Client: The target is a YgjP-like metallopeptidase domain-containing protein, possibly just one domain of it: MKKSATPDWEPLEETVPFDLFKAEVQAWAQRLEVTPHEIHLRPMKRKWASCSSRGRLTFDTELLRQPAEFRREVIVHELLHLKVPNHGPLFKALLRAYLASDS

The starting nanobody, numbered sequentially along its chain, is: QVQLQESGGGLVQPGGSLRLSCAASGDTSDIWSLGWYRQSPGKQRELVATIWGEGSTKHVYSVKGRFTISRENAKNAWYLQMNSLKPEDTGVYYCHAVALTFERSWGQGTQVTVSS

Predicted structure:
Amino acid sequence: MKKSATPDWEPLEETVPFDLFKAEVQAWAQRLEVTPHEIHLRPMKRKWASCSSRGRLTFDTELLRQPAEFRREVIVHELLHLKVPNHGPLFKALLRAYLASDS
Amino acid sequence: QVQLQESGGGLVQPGGSLRLSCAASGDTSDIWSLGWYRQSPGKQRELVATIWGEGSTKHVYSVKGRFTISRENAKNAWYLQMNSLKPEDTGVYYCHAVALTFERSWGQGTQVTVSS
Repeated sequence: MKKSATPDWEPLEETVPFDLFKAEVQAWAQRLEVTPHEIHLRPMKRKWASCSSRGRLTFDTELLRQPAEFRREVIVHELLHLKVPNHGPLFKALLRAYLASDS
Repeated sequence: QVQLQESGGGLVQPGGSLRLSCAASGDTSDIWSLGWYRQSPGKQRELVATIWGEGSTKHVYSVKGRFTISRENAKNAWYLQMNSLKPEDTGVYYCHAVALTFERSWGQGTQVTVSS
């Protein structure tokens, strides 16, 4: 778990435990029928999340303090890269379909 | 990659209105969402409203019915119309853009003060 540099504003204590967040990622992975190779949570500067070509998902620790709806969007987006590697029309259509079905 | 500039903040009396603007420059073609956040003194920055590329919006409960997020596509600009302002709305308001790659950008903030 990240322990170092936080945002310039006053951060809250971690509001969602890592185990609960990981369970949320795994639940969506099951729904999308994908299997991430690794799930990491660590401080990031430029992105909320990333997905490597090998299926390693990395999420910014600040995501734990964001609204649940935003967390869901980030999770589904990164998991979808395990099926569709680019942000073309198929990716966008599937992303919207999955997010709409759970709203 | 995307640069954001907020404007429109100021001092206003309770019950008044302000319109915040967020102008984006740089590579704006892949903006997935834009959100307005605020930070009150001594508090964490919190989400106020979000607008997505397809036009859907969501507002947090405390501002629903009073604030409206919107977009002007031709100008690469987003707005937060704030009506019926309350002292509790005082804070620094930031716009926050998220690209489809989930790269993120923050503006520098604009002060809103609601005080009699």

How does it sit?

Consultant: Every structure and outcome here is computed, not measured. The binder's CDR3 runs along a target loop, with Phe102 and Arg104 pairing backbones with target Trp48 and Arg46. Binder His96 and Val98 also lie against Trp48. CDR2 faces target Glu69, Glu73 and Arg96, CDR1 touches target Leu95, and the framework meets target Gln66 and Pro67.

Client: What does T101R do? This CDR3 threonine only grazes target Lys47, Ala49 and His87.

Consultant: Predicted affinity decreases. No reliable pose emerges, so the cause is uncertain, though a long, positive side chain may sit poorly near Lys47.

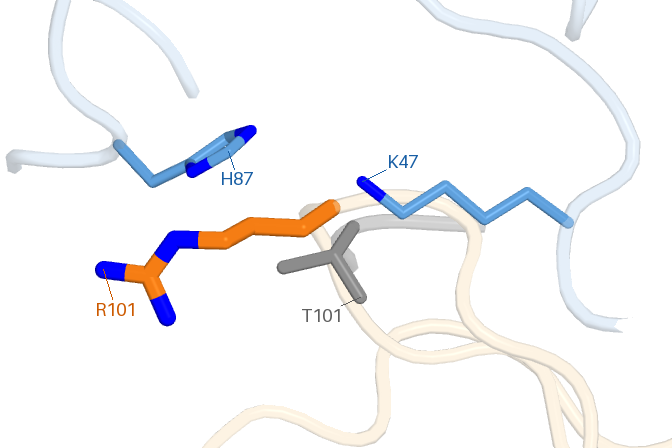
T101R near target Lys47 and His87, with the old side chain gray, the new one orange and target residues blue. The close-ups each come from a single predicted structure, whose polar contacts are dashed; a bond that most other predictions lack is treated as absent in the text.

Client: And E54Y, L100V and F102K together? Glu54 forms a salt bridge with target Arg96, Leu100 rests on target His87 and Lys92, and Phe102 on target Trp48, Val74 and His77.

Consultant: This candidate comes out behind in the prediction, without a dependable pose. It alters a charge pair and two hydrophobic contacts at once, so no single mutation can be blamed.

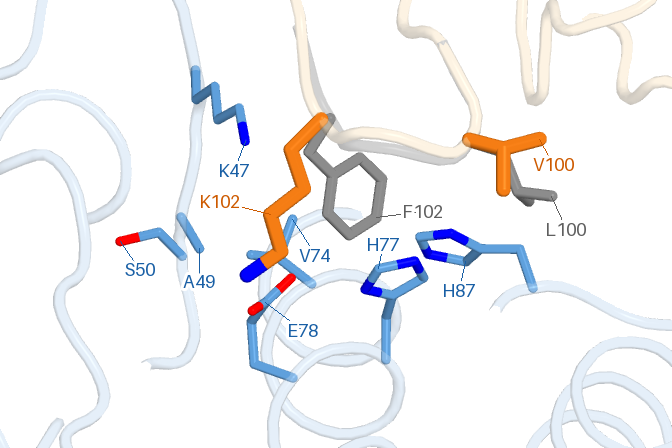
F102K and L100V laid onto the earlier pose, near target Lys47, Val74, His77 and His87.

Client: What about W32H with T101Y? Trp32, in CDR1, lies on target Leu95, while Thr101 makes only glancing contact.

Consultant: The pair is predicted to diminish binding, and the placement is uncertain. Histidine may cover Leu95 less well, or tyrosine may crowd its neighbours.

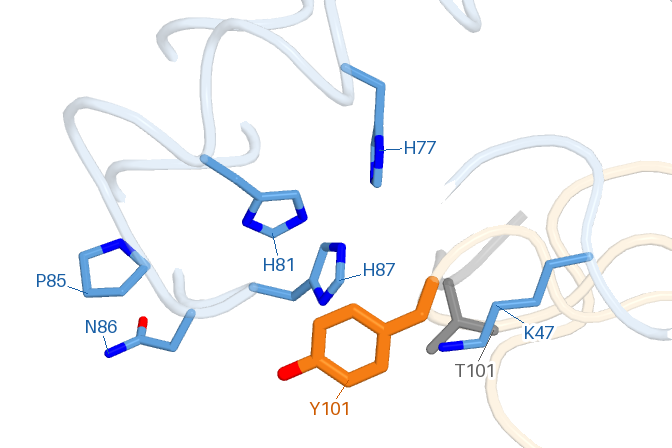
T101Y near target Lys47, His77, His81 and His87.

Client: F102W enlarges the ring lying against target Trp48, Val74 and His77. How does it fare?

Consultant: It comes out about level in the prediction, so we keep the starting design. The pose is too doubtful to show how tryptophan fits.

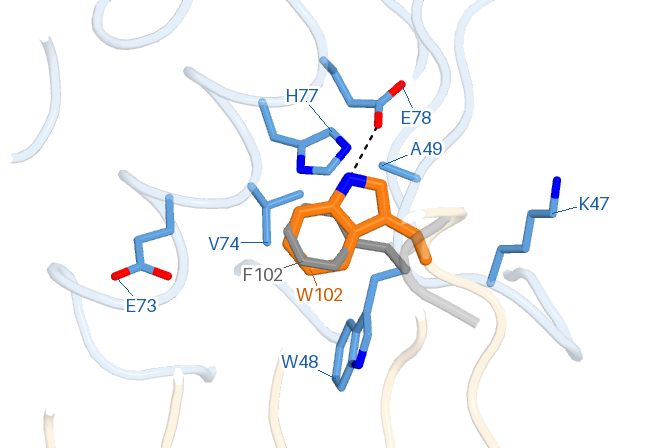
F102W near target Trp48, Val74, His77 and Glu78.

Client: And L100K? That CDR3 leucine touches target His87 and Lys92, and its backbone hydrogen-bonds to target His77 and His87.

Consultant: The candidate is less likely to bind, by the model. It has no trustworthy pose, but a positive charge beside Lys92 is plausibly unwelcome.

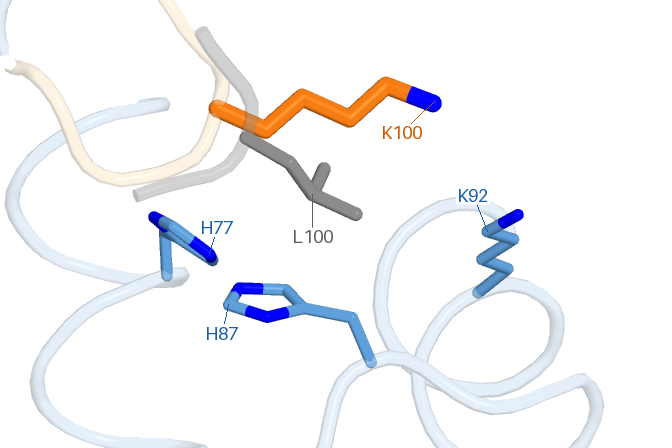
L100K near target His77, His87 and Lys92.

Client: What happens with S56R? This CDR2 serine has no lasting contact with the target.

Consultant: Predicted affinity increases, making this the best design so far. Arg56 forms salt bridges with target Glu69 and Glu73, one helical turn apart. Arginine's reach and charge probably let it use an acidic patch that serine could not.

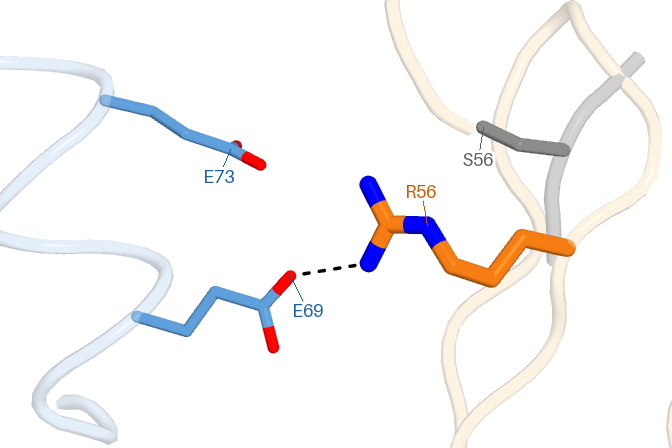
S56R with target Glu69 and Glu73.

Client: On that design, what of E54K plus T101R? Glu54 now lacks a steady partner, and Thr101 rests on target His87.

Consultant: Predicted affinity decreases sharply, and no convincing pose remains. Both mutations add positive charge, and Lys54 might be repelled by target Arg96, the glutamate's earlier partner.

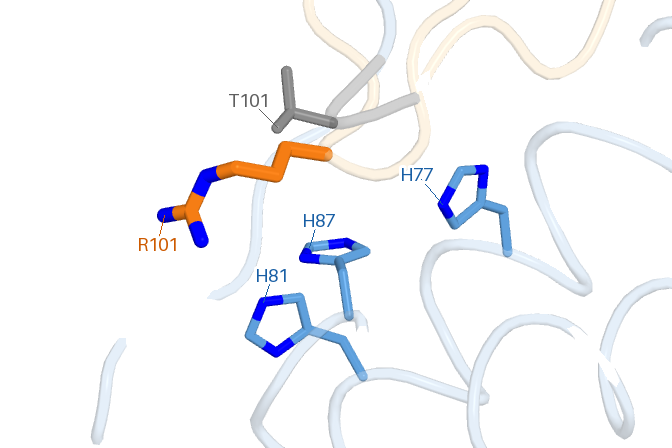
T101R near target His77, His81 and His87.

Client: And T101R alone, replacing that threonine against target His87?

Consultant: It comes out behind in the prediction, again with an unsettled pose. Arginine seems a poor fit here, and the smaller drop suggests that E54K added to the previous loss.

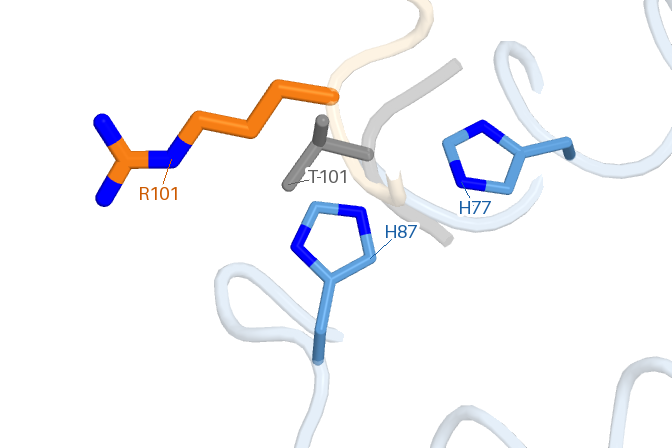
T101R near target His77 and His87.

Client: How about D30Q, F102I and E103P? Asp30 in CDR1 pairs with target Lys92, Phe102 touches target Glu73, Val74 and His77, and Glu103 lies on target Lys47.

Consultant: This candidate is much less likely to bind, by the model, and cannot be placed with confidence. A salt-bridging charge is removed, and proline could distort the stretch that pairs with the target's backbone, but the effects cannot be separated.

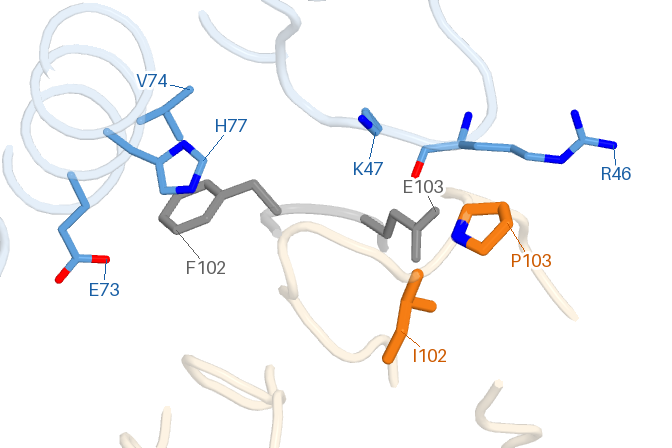
F102I and E103P laid onto the earlier pose, near target Arg46, Lys47, Glu73, Val74 and His77.

Client: F102Y adds a hydroxyl to the ring touching target Glu73, Val74 and His77. What follows?

Consultant: It is predicted to diminish binding. Tyr102 keeps the backbone bond to target Trp48 and still touches Val74 and His77, but leaves Glu73. Its hydroxyl finds no partner, which may make it costly to accommodate.

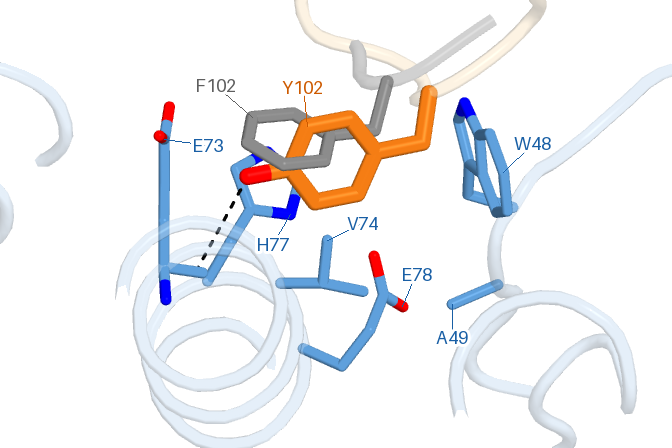
F102Y near target Trp48, Glu73, Val74, His77 and Glu78.

Client: What about R56N, F102S and R104K? Arg56 bridges target Glu69 and Glu73, Phe102 lies on the target's helix, and Arg104 holds the target's Met44–Trp48 loop and Asp60.

Consultant: Predicted affinity decreases, and the pose shifts. Ser102 hydrogen-bonds to target His77 and Glu78, and Lys104 keeps the Asp60 salt bridge, but Asn56 has no steady contact. Losing Arg56's salt bridges is a likely contributor, though it is not isolated.

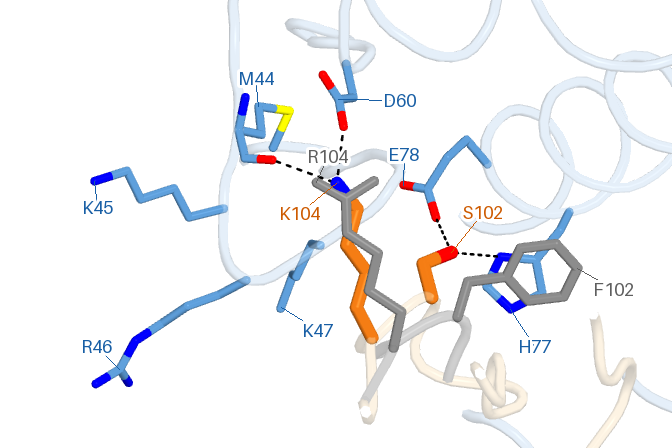
R104K and F102S near target Met44, Arg46, Asp60, His77 and Glu78.

Client: And W52F with F102S? Trp52 in CDR2 leans on and hydrogen-bonds to target Glu73, while Phe102 touches target Glu73, Val74 and His77.

Consultant: Together they are predicted to boost binding, and both carry forward. Phe52 spreads across target Glu69, Phe70 and Glu73, Ser102 hydrogen-bonds to target Glu78, and binder His96 gains contact with Phe70. The smaller side chains may let the binder settle against this helix.

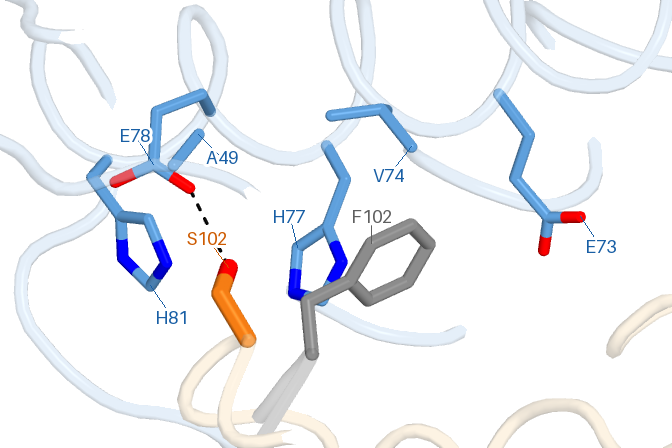
F102S near target Glu73, Val74, His77 and Glu78.

Client: What does reversing one, S102F, show? The serine bonds to target Glu78 and the backbone of target Trp48.

Consultant: The candidate comes out behind in the prediction. Phe102 returns to target Val74 and His77, but the Glu78 bond goes, and binder Phe52 loses target Glu69 and Phe70. Serine is therefore favored alongside Phe52, perhaps because the ring hinders that seating.

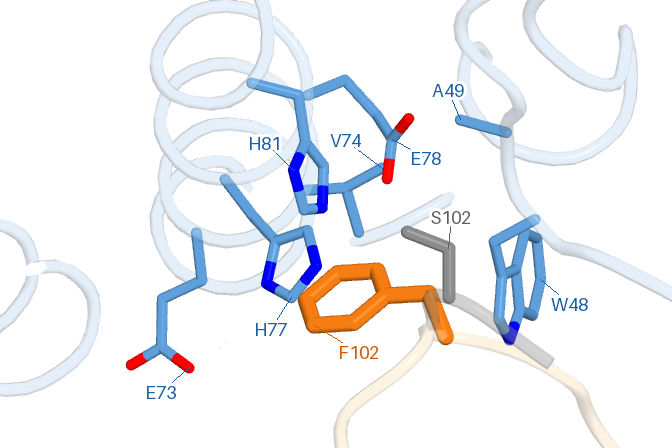
S102F near target Trp48, Val74, His77 and Glu78.

Client: And V98S, where the CDR3 valine sits against target Trp48?

Consultant: It is less likely to bind, by the model. Ser98 makes a hydrogen bond to Trp48, but that apparently does not replace nonpolar contact with the broad indole ring.

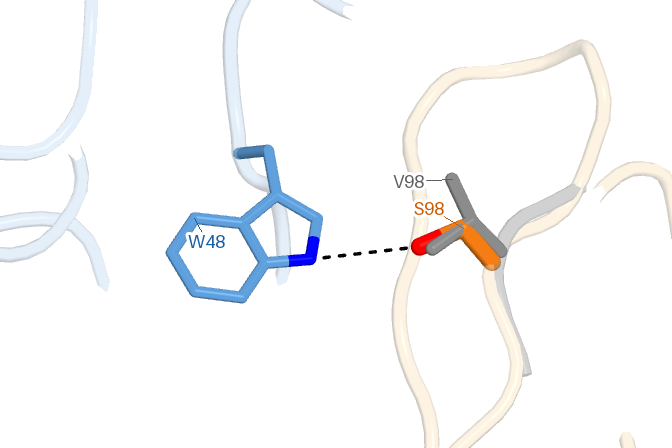
V98S with target Trp48.

Client: What of S33I? This CDR1 serine just brushes target Glu73.

Consultant: Predicted affinity increases, and this becomes the best design so far. Ile33 reaches target Phe70, probably adding useful hydrophobic contact. Binder Trp32 gains target Glu73 and His77, and binder Arg56 regains its Glu73 salt bridge, although binder Lys58 loses its bridge to target Glu69.

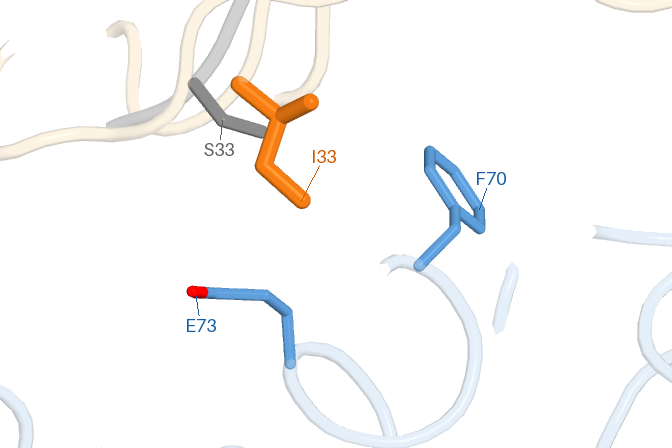
S33I with target Phe70 and Glu73.

Client: How do V98S and T101R fare together? Val98 touches target Trp48, and Thr101 skims target Lys47 and His87.

Consultant: They come out far behind in the prediction. Arg101 lies on His87, but Ser98 hardly reaches Trp48, binder Trp32 leaves target Leu95, and binder His96 leaves target Phe70. Each mutation was unfavorable alone, so their costs probably combine.

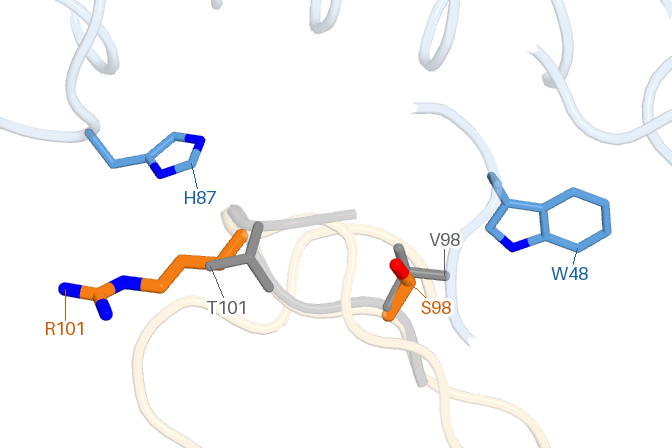
T101R and V98S with target Trp48 and His87.

Client: What about K58F, H59V and S102L? In CDR2, Lys58 lies on target Glu69 and His59 has no steady contact, while Ser102 hydrogen-bonds to target His77 and Glu78.

Consultant: The combination is predicted to boost binding, and all three carry forward. Phe58 covers target Pro67 and Glu69, while Val59 stays out of steady contact. Leu102 fits against target Ala49, His77 and Glu78 and retains the backbone bond to target Trp48. Added nonpolar packing may explain the gain, even though binder Ile33 leaves target Phe70, but no single mutation can take the credit.

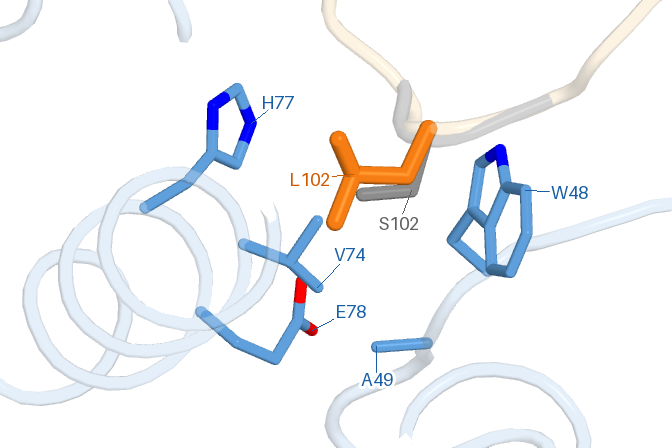
S102L near target Trp48, Ala49, Val74, His77 and Glu78.

Client: And E103D? That CDR3 glutamate only lightly touches target Arg46 and Lys47.

Consultant: Predicted affinity is essentially unchanged, so Glu103 stays. Asp103 forms a salt bridge with Lys47, yet the new contact yields no clear benefit, and the contacts do not explain why.

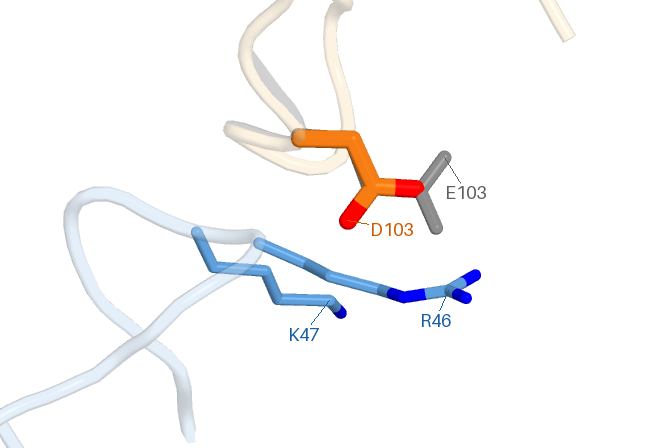
E103D with target Arg46 and Lys47.

Client: Which design is best overall?

Consultant: The one carrying S33I, W52F, S56R, K58F, H59V and F102L relative to the start. It comes out far ahead of the starting design in the prediction, with a confidently modelled interface.

Its sequence is: QVQLQESGGGLVQPGGSLRLSCAASGDTSDIWILGWYRQSPGKQRELVATIFGEGRTFVVYSVKGRFTISRENAKNAWYLQMNSLKPEDTGVYYCHAVALTLERSWGQGTQVTVSS

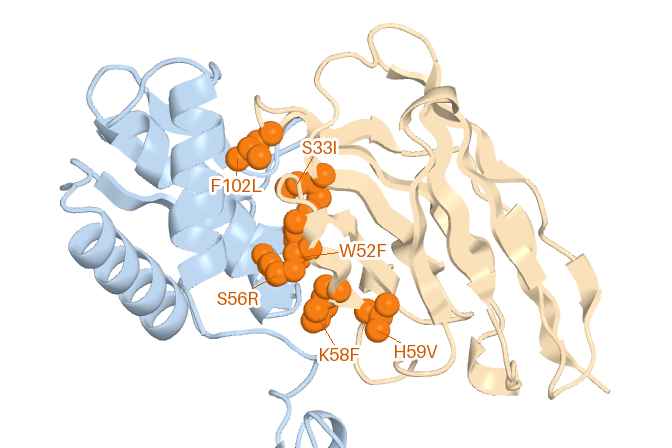
The final complex, with the target pale blue, the binder pale orange and side chains that differ from the start as orange spheres.

Client: So what does this target want from a binder?

Consultant: The predictions favor a CDR3 that pairs backbones with target Arg46 and Trp48. Binder His96 and a nonpolar Val98 sit against Trp48, Arg104 reaches target Asp60, and Leu100 lies on target His87 and Lys92. At binder position 102, serine is favored over phenylalanine once Phe52 is present, and leucine features in the best combination.

Along the target's helix, they favor arginine at binder position 56 for Glu69 and Glu73, and a hydrophobic isoleucine at 33. Binder Phe52 and Phe58 cover the surface from target Pro67 to Glu73, though each arrived with other mutations.

They argue against lysine at binder position 100, arginine at 101, serine at 98 and tyrosine at 102. Lysine at 54 and proline at 103 are suspect, but appear only in combinations. An extra hydrogen bond or salt bridge does not by itself ensure stronger predicted binding.